The target is a bacterial DUF721 domain-containing protein: MSNKARSGRFRTLGEAAKNLLDARLGSKLKDYEAVQAWPDAAGPKIASRCVALGIKSDILYVTVPTKVWFTELKALKKKLILNVNQRVGREVIKDIKFITGSSKRKQ

The starting binder is a nanobody, numbered sequentially along its chain: DVQLQASGGGSVQAGGSLRLSCVASQNIYDFPFVGWYRQVPGSQRERVALIALNTPDYAGSVEGRFTISRDNAKNSIYLQMNNLKPEDSAVYYCRALDDEAYWGQGTQVTVSS

Computed backbone of the complex, before any changes:
């Protein structure tokens, strides 16, 4: 039988730790879901060149290889946002920011 | 390298139709972006239609009138242009984009009133 003092201490410390873990897990889950949805949302041809990095403030950050790709993807942004959220089954992103690769050729 | 050959341009009266074809020298099925662009003298080349996602994208000025399609077996991209207007007159270019942009030589479309 569990000791009441142990149960009370665990409940108090466990409540604080659980709340912090739940907030952290919720944020991590949303980030994971969006990143996992990106390949299907963009299709394999785009996703092989454009890597989803994660969410910050409901914005999905995605690398693009060149300025020409940036221009094409920017024009498709509304469809890409819709596709990500539809794949997840709920609204997890409000926007996408495309970042040109700093380690690659600038084109 | 990929070479693109565009054809099917010509002269037509307003309200008419034309079908443009673009044949690639090799398989472009895996290219992330394939599409049609047009240019009038003195202007920048503008996007007309694009295949990159499940649903094609069109410029607002051609939506409902133009249809892009592709035939992977023939390495070909098509643009069906219906209800043509004088403002559709331009040189039309196909493009396939992967690491590099590969452009066709263009085909002239002239729509007279």
């Amino acid at each position: 039988m569990s000791n009441k003092a142990r149960s009370g201490r665990f409940r108090t410390l466990g409540e604080a730790a659980k709340n912090l873990l739940d907030a952290r897990l919720g944020s991590k889950l949303k980030d994971y879901e969006a990143v996992q949805a990106w390949p299907d949302a963009a299709g394999p041809k785009i996703a092989s060149r454009c890597v989803a990095l994660g969410i910050k403030s409901d914005i999905l950050y995605v690398t693009v290889p060149t300025k020409v790709w940036f221009t094409e993807l920017k024009a498709l942004k509304k469809k890409l946002i819709l596709n990500v959220n539809q794949r997840v089954g709920r609204e997890v992103i409000k926007d996408i920011k495309f970042i040109t690769g700093s380690s690659k050729r600038k084109q | 390298d990929v070479q693109l050959q565009a054809s099917g341009g010509g002269s037509v009266q307003a309200g008419g139709s034309l079908r443009l074809s673009c044949v690639a020298s090799q398989n472009i099925y895996d290219f992330p972006f394939v599409g049609w662009y047009r240019q009038v003298p003195g202007s920048q080349r503008e996007r007309v239609a694009l295949i990159a996602l499940n649903t094609p994208d069109y410029a607002g000025s051609v939506e409902g009138r133009f249809t892009i399609s592709r035939d992977n077996a023939k390495n070909s991209i098509y643009l069906q242009m219906n209800n043509l207007k004088p403002e559709d007159s331009a040189v039309y270019y196909c493009r396939a984009l992967d690491d590099e942009a590969y452009w066709g030589q263009g085909t002239q479309v002239t729509v007279s009133s």

Every structure here is computed, and every verdict on binding is a prediction drawn from the modelled interface rather than a measurement.

The first mutant pairs P32A in the binder's CDR1 with D98G in CDR3, and the modelled interface deteriorates sharply. Originally, P32 rests against target K45 and W69, while D98 forms a salt bridge with target R49 and a backbone hydrogen bond to W69. The mutant cannot be placed reliably on the target. Lost charge and looser loops are both plausible causes, but neither mutation is isolated. The starting design remains the incumbent.

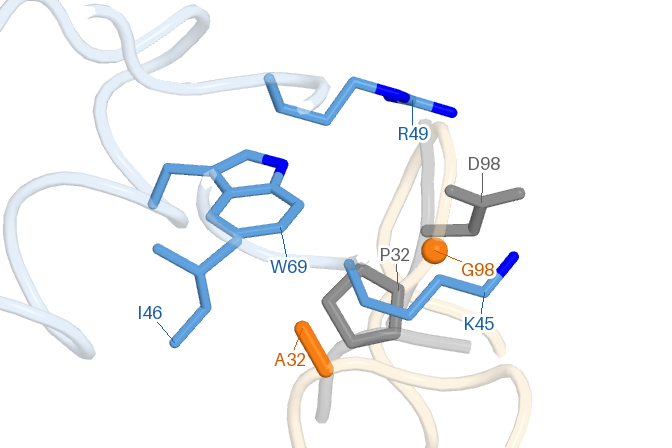
P32A and D98G beside target K45, I46, R49 and W69, with old side chains gray, new ones orange and target residues blue. Each close-up shows one of several predicted models, with close polar atoms joined by dashes; the description keeps to bonds found in a majority of the models.

F33L, in CDR1, is predicted to impair binding severely. The phenylalanine ring lies among target I46, W69, E72 and L73, and with leucine no convincing complex emerges. This largely nonpolar patch probably needs the breadth of an aromatic ring.

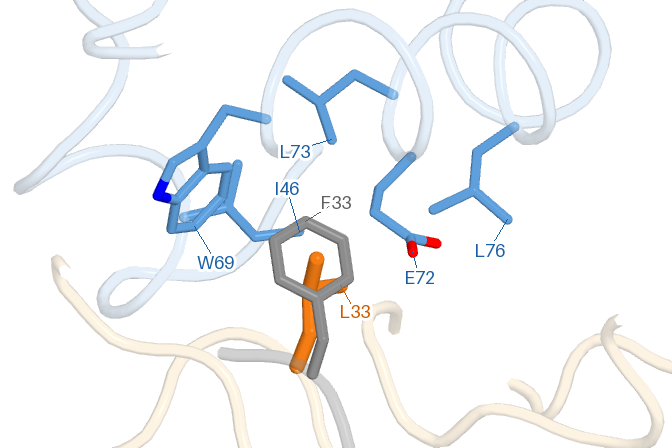
F33L among target I46, W69, E72, L73 and L76.

With T55L and D57Y together in CDR2, the modelled interaction gets weaker. L55 leans on target K79, which threonine only grazed, and Y57 keeps the contact with target L76. However, K79 loses its salt bridge to D57 and its backbone hydrogen bond with binder P56. Added nonpolar contact apparently fails to compensate.

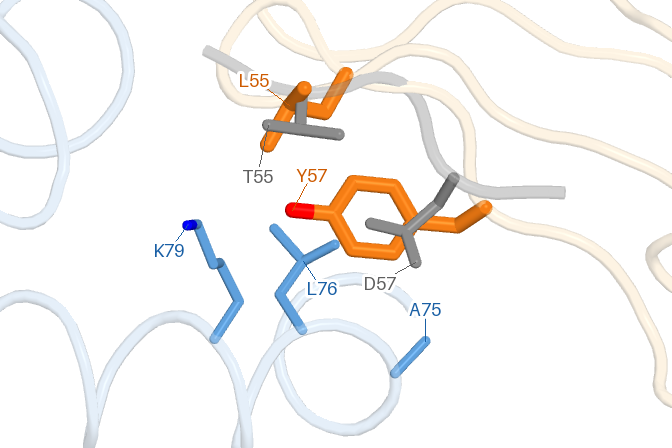
T55L and D57Y near target A75, L76 and K79.

The CDR3 mutant R95L ranks far lower. R95 lies against target E72 and forms a salt bridge with it, whereas the mutant has no dependable binding mode. Leucine cannot pair with a carboxylate, so the positive charge likely matters.

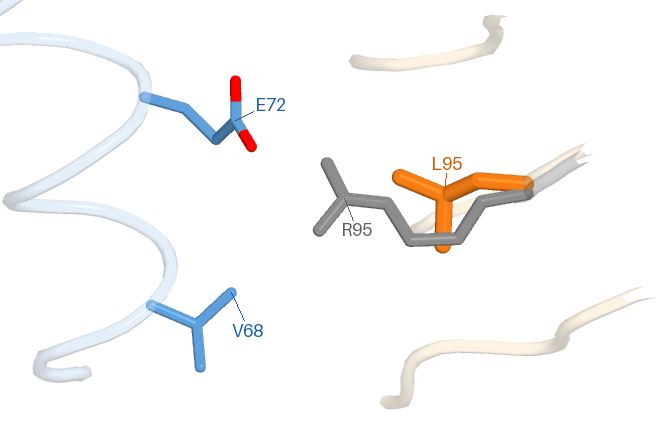
R95L, overlaid on the earlier design's pose, with target V68 and E72.

Combining L53Y and D57Y in CDR2 makes the modelled interaction much weaker. L53 nestles among target A42, L76, K79 and L80, and D57 pairs with K79. Tyrosine may be too bulky at position 53, although the mutant's uncertain placement and its second mutation leave that unproven.

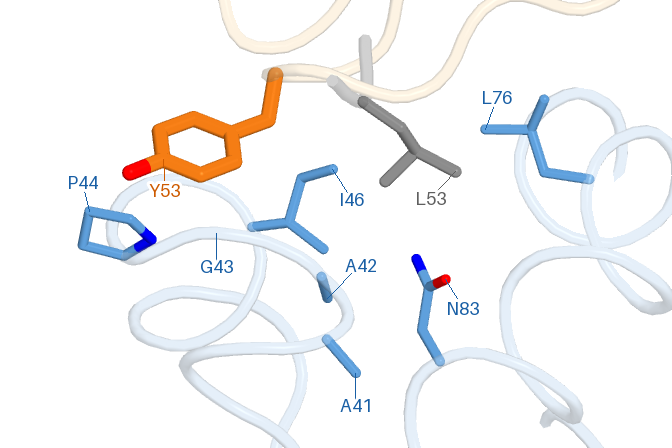
L53Y with target residues including A42, I46, L76 and N83.

V34L, in CDR1, is predicted to improve binding and becomes the incumbent. Neither valine nor leucine touches the target consistently, and binder D57 gives up its packing against target K79 while keeping the salt bridge. The contacts do not explain the gain; an adjustment within the nanobody is one possibility.

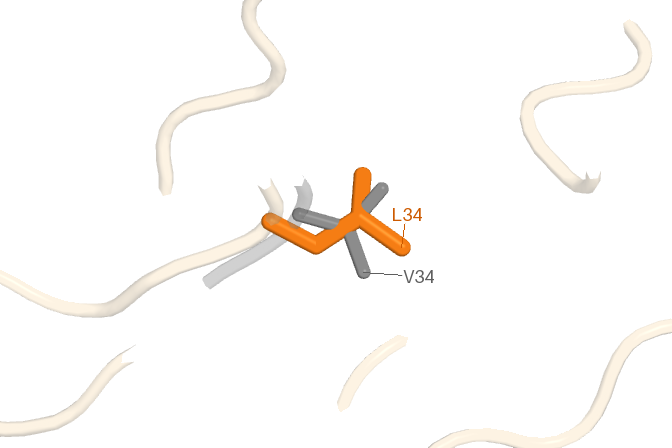
V34L, with no target residue close enough to draw.

Adding P32A in CDR1 and P56I in CDR2 leaves the modelled interface about as good as before. A32 still meets target W69 but no longer K45, whose backbone hydrogen bond passes from binder Y29 to D30. I56 retains proline's bond to target K79, as a main-chain interaction can. Neither mutation is kept.

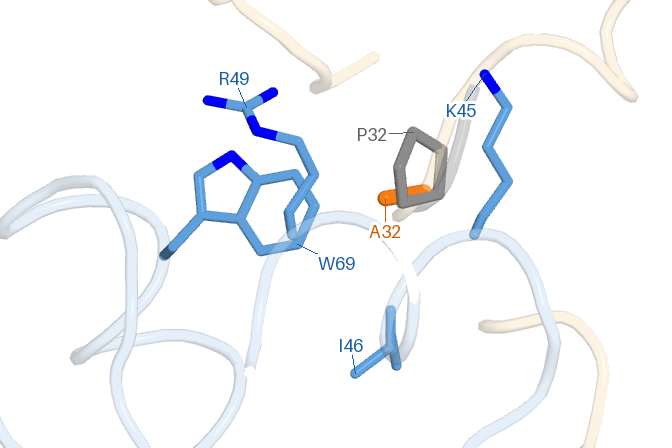
P32A beside target K45, I46, R49 and W69.

When D57Y alone is added to the incumbent, the modelled interface deteriorates greatly. The ring lies against target L76 and K79, but the salt bridge to K79 disappears, as do that lysine's hydrogen bonds with binder T55 and the P56 backbone. Stripping K79 of these polar partners together probably costs more than the ring returns.

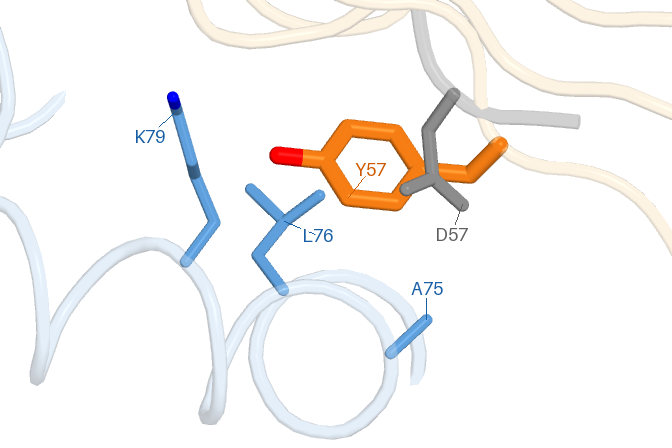
D57Y alongside target A75, L76 and K79.

T55I, in CDR2, ranks lower. In the incumbent, the threonine hydroxyl hydrogen-bonds to target K79; isoleucine, though similarly branched, can only press against it. The hydrogen bond from binder Y37 to target E72 also goes. The hydroxyl seems more useful here than extra hydrocarbon.

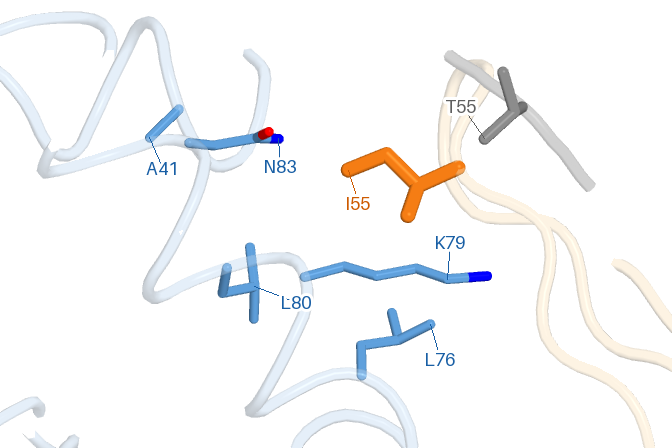
T55I near target A41, L76, K79, L80 and N83.

T55L is predicted to impair binding as well. Leucine reaches target L80 but abandons the hydrogen bond to K79, and binder Y37 again loses its bond to target E72. Similar outcomes from differently shaped side chains point to the missing hydroxyl.

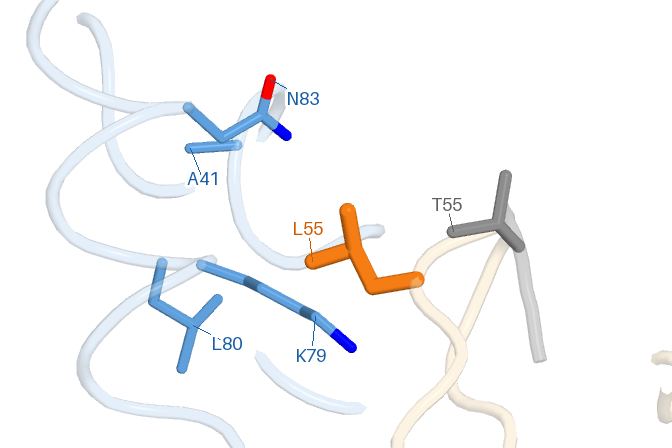
T55L near target A41, K79, L80 and N83.

With A52D in CDR2, the modelled interaction gets far weaker. Alanine just brushes target I46 and L76, and the mutant finds no well-defined position on the target. A larger, charged group is presumably costly beside these hydrophobic side chains, which cannot replace the water it would shed.

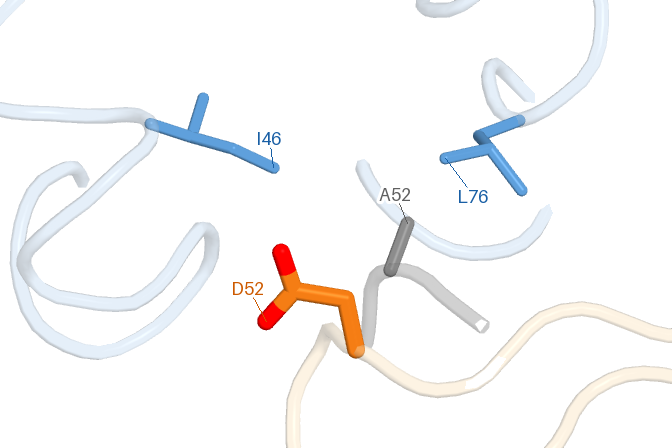
A52D next to target I46 and L76.

The CDR1 mutant F33M ranks far below the incumbent. Without the ring against target I46, W69, E72 and L73, the complex again becomes uncertain. Methionine, like leucine, is hydrophobic, which suggests that the flat, rigid shape of phenylalanine is what counts.

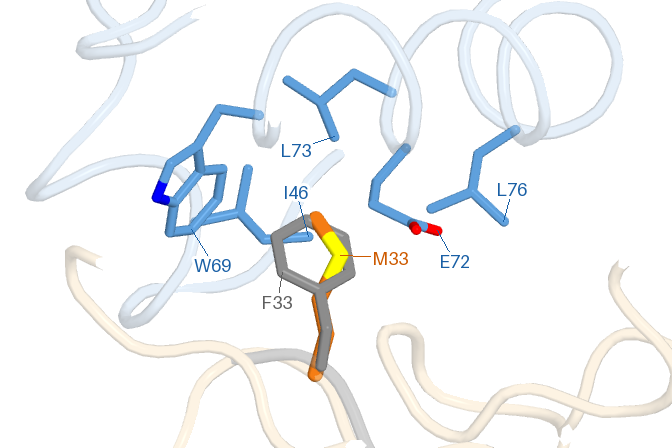
F33M among target I46, W69, E72, L73 and L76.

When P32A and D57Y are made together, the modelled interface improves, and both join V34L in the incumbent. A32 keeps the contact with target W69 and releases K45. Y57 gives up the salt bridge and lies on target A75 and L76. Binder framework residue R47 gains packing against target E72 and A75 and a hydrogen bond to the T71 backbone.

Unlike with D57Y alone, target K79 keeps its hydrogen bonds to binder T55 and P56, which may make the salt bridge dispensable. Comparing the two mutants shows that P32A changes how the tyrosine is tolerated, although the contacts do not reveal how it does so from another loop.

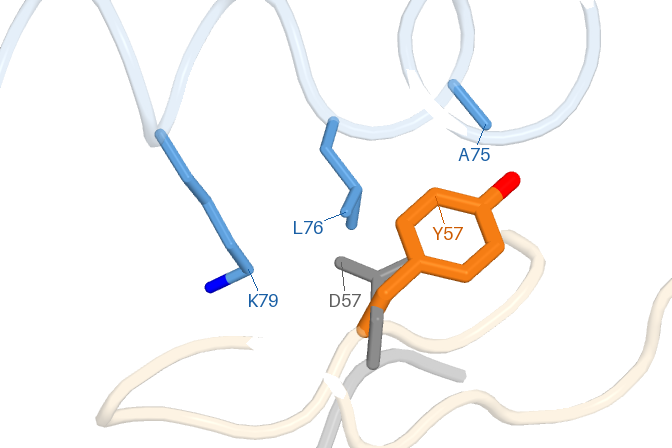
D57Y with target A75, L76 and K79.

L97I, in CDR3, makes the modelled interaction stronger and is carried forward. Leucine touches target V68 and W69; isoleucine keeps both and also reaches E72, against which binder Y37 now packs. Moving the branch nearer the backbone apparently gives a closer fit at the same size.

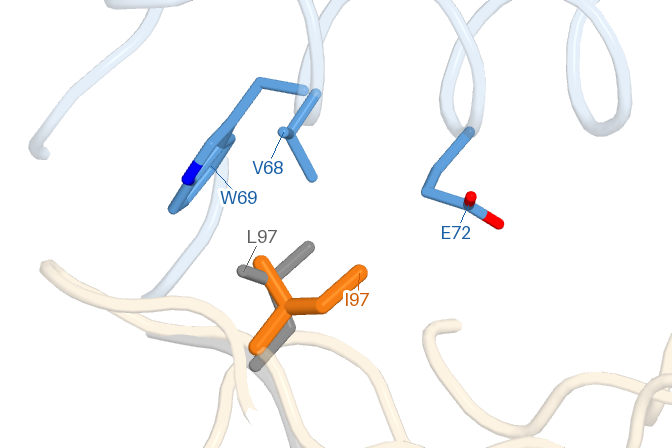
L97I beside target V68, W69 and E72.

F31L, in CDR1, is predicted to impair binding greatly. F31 makes only glancing contact with target K45, yet the mutant yields no trustworthy arrangement of the complex. Direct contacts cannot account for this, and the ring may instead support the loop that presents F33.

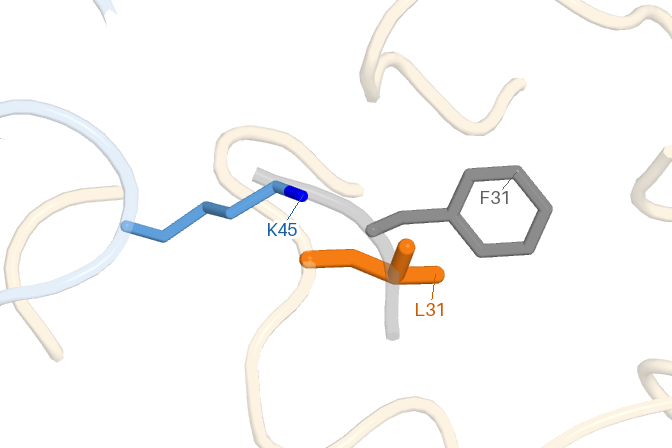
F31L near target K45.

Made in the current incumbent, T55L ranks lower. Leucine again trades the hydrogen bond to target K79 for contact with L80, while binder Y37 and R47 lose their packing against target E72. The apparent preference for a hydroxyl thus persists beside Y57, and the mutation is dropped.

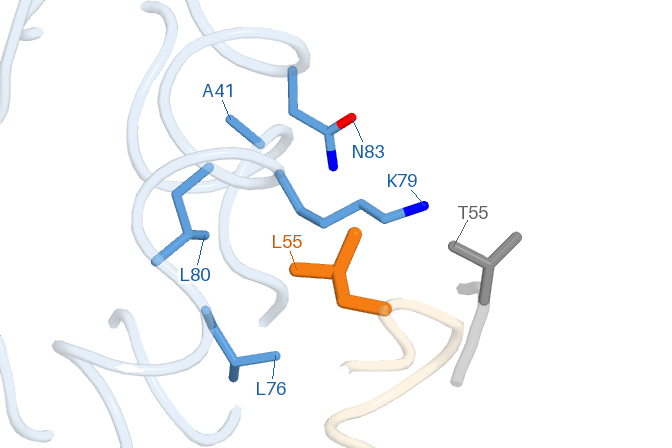
T55L with target A41, L76, K79, L80 and N83.

The best design overall carries P32A, V34L, D57Y and L97I, ranks far higher than the start, and has a confidently predicted interface: DVQLQASGGGSVQAGGSLRLSCVASQNIYDFAFLGWYRQVPGSQRERVALIALNTPYYAGSVEGRFTISRDNAKNSIYLQMNNLKPEDSAVYYCRAIDDEAYWGQGTQVTVSS

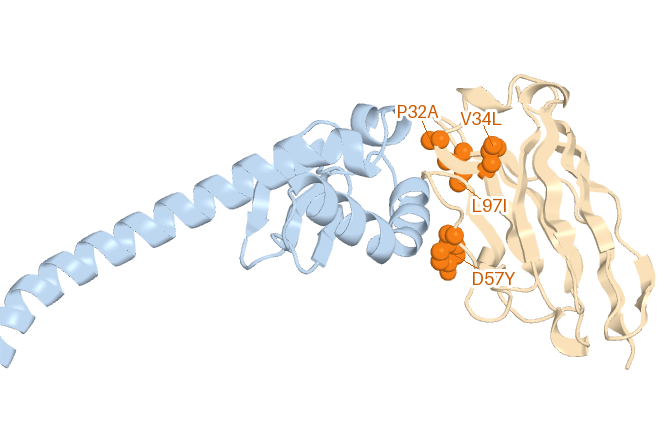
The final complex, with the target pale blue, the binder pale orange and side chains that differ from the start as orange spheres.

Against this target, the predictions favor a binder that covers the nonpolar helical surface while pairing with the charges around it. Binder position 33 calls for phenylalanine against target I46, W69, L73 and L76. Leucines at 50 and 53 extend the cover over target L76 and L80, and isoleucine is preferred to leucine at 97, beside target V68, W69 and E72.

Among the charged target residues, E72 is met by binder R95, R47 and Y37, R49 by binder D98 and D99, and K79 by the binder's T55 hydroxyl and position 56 backbone. Tyrosine at 57 is favored only alongside alanine at 32, with the hydrogen bonds to K79 intact. Leucine at 34 and phenylalanine at 31 are also favored, despite little or no direct contact.

The predictions argue against aliphatic replacements for F31, F33, T55 or R95, and against a negative charge at 52. Tyrosine at 53 and glycine at 98 are suspect too, though each appears only with another mutation.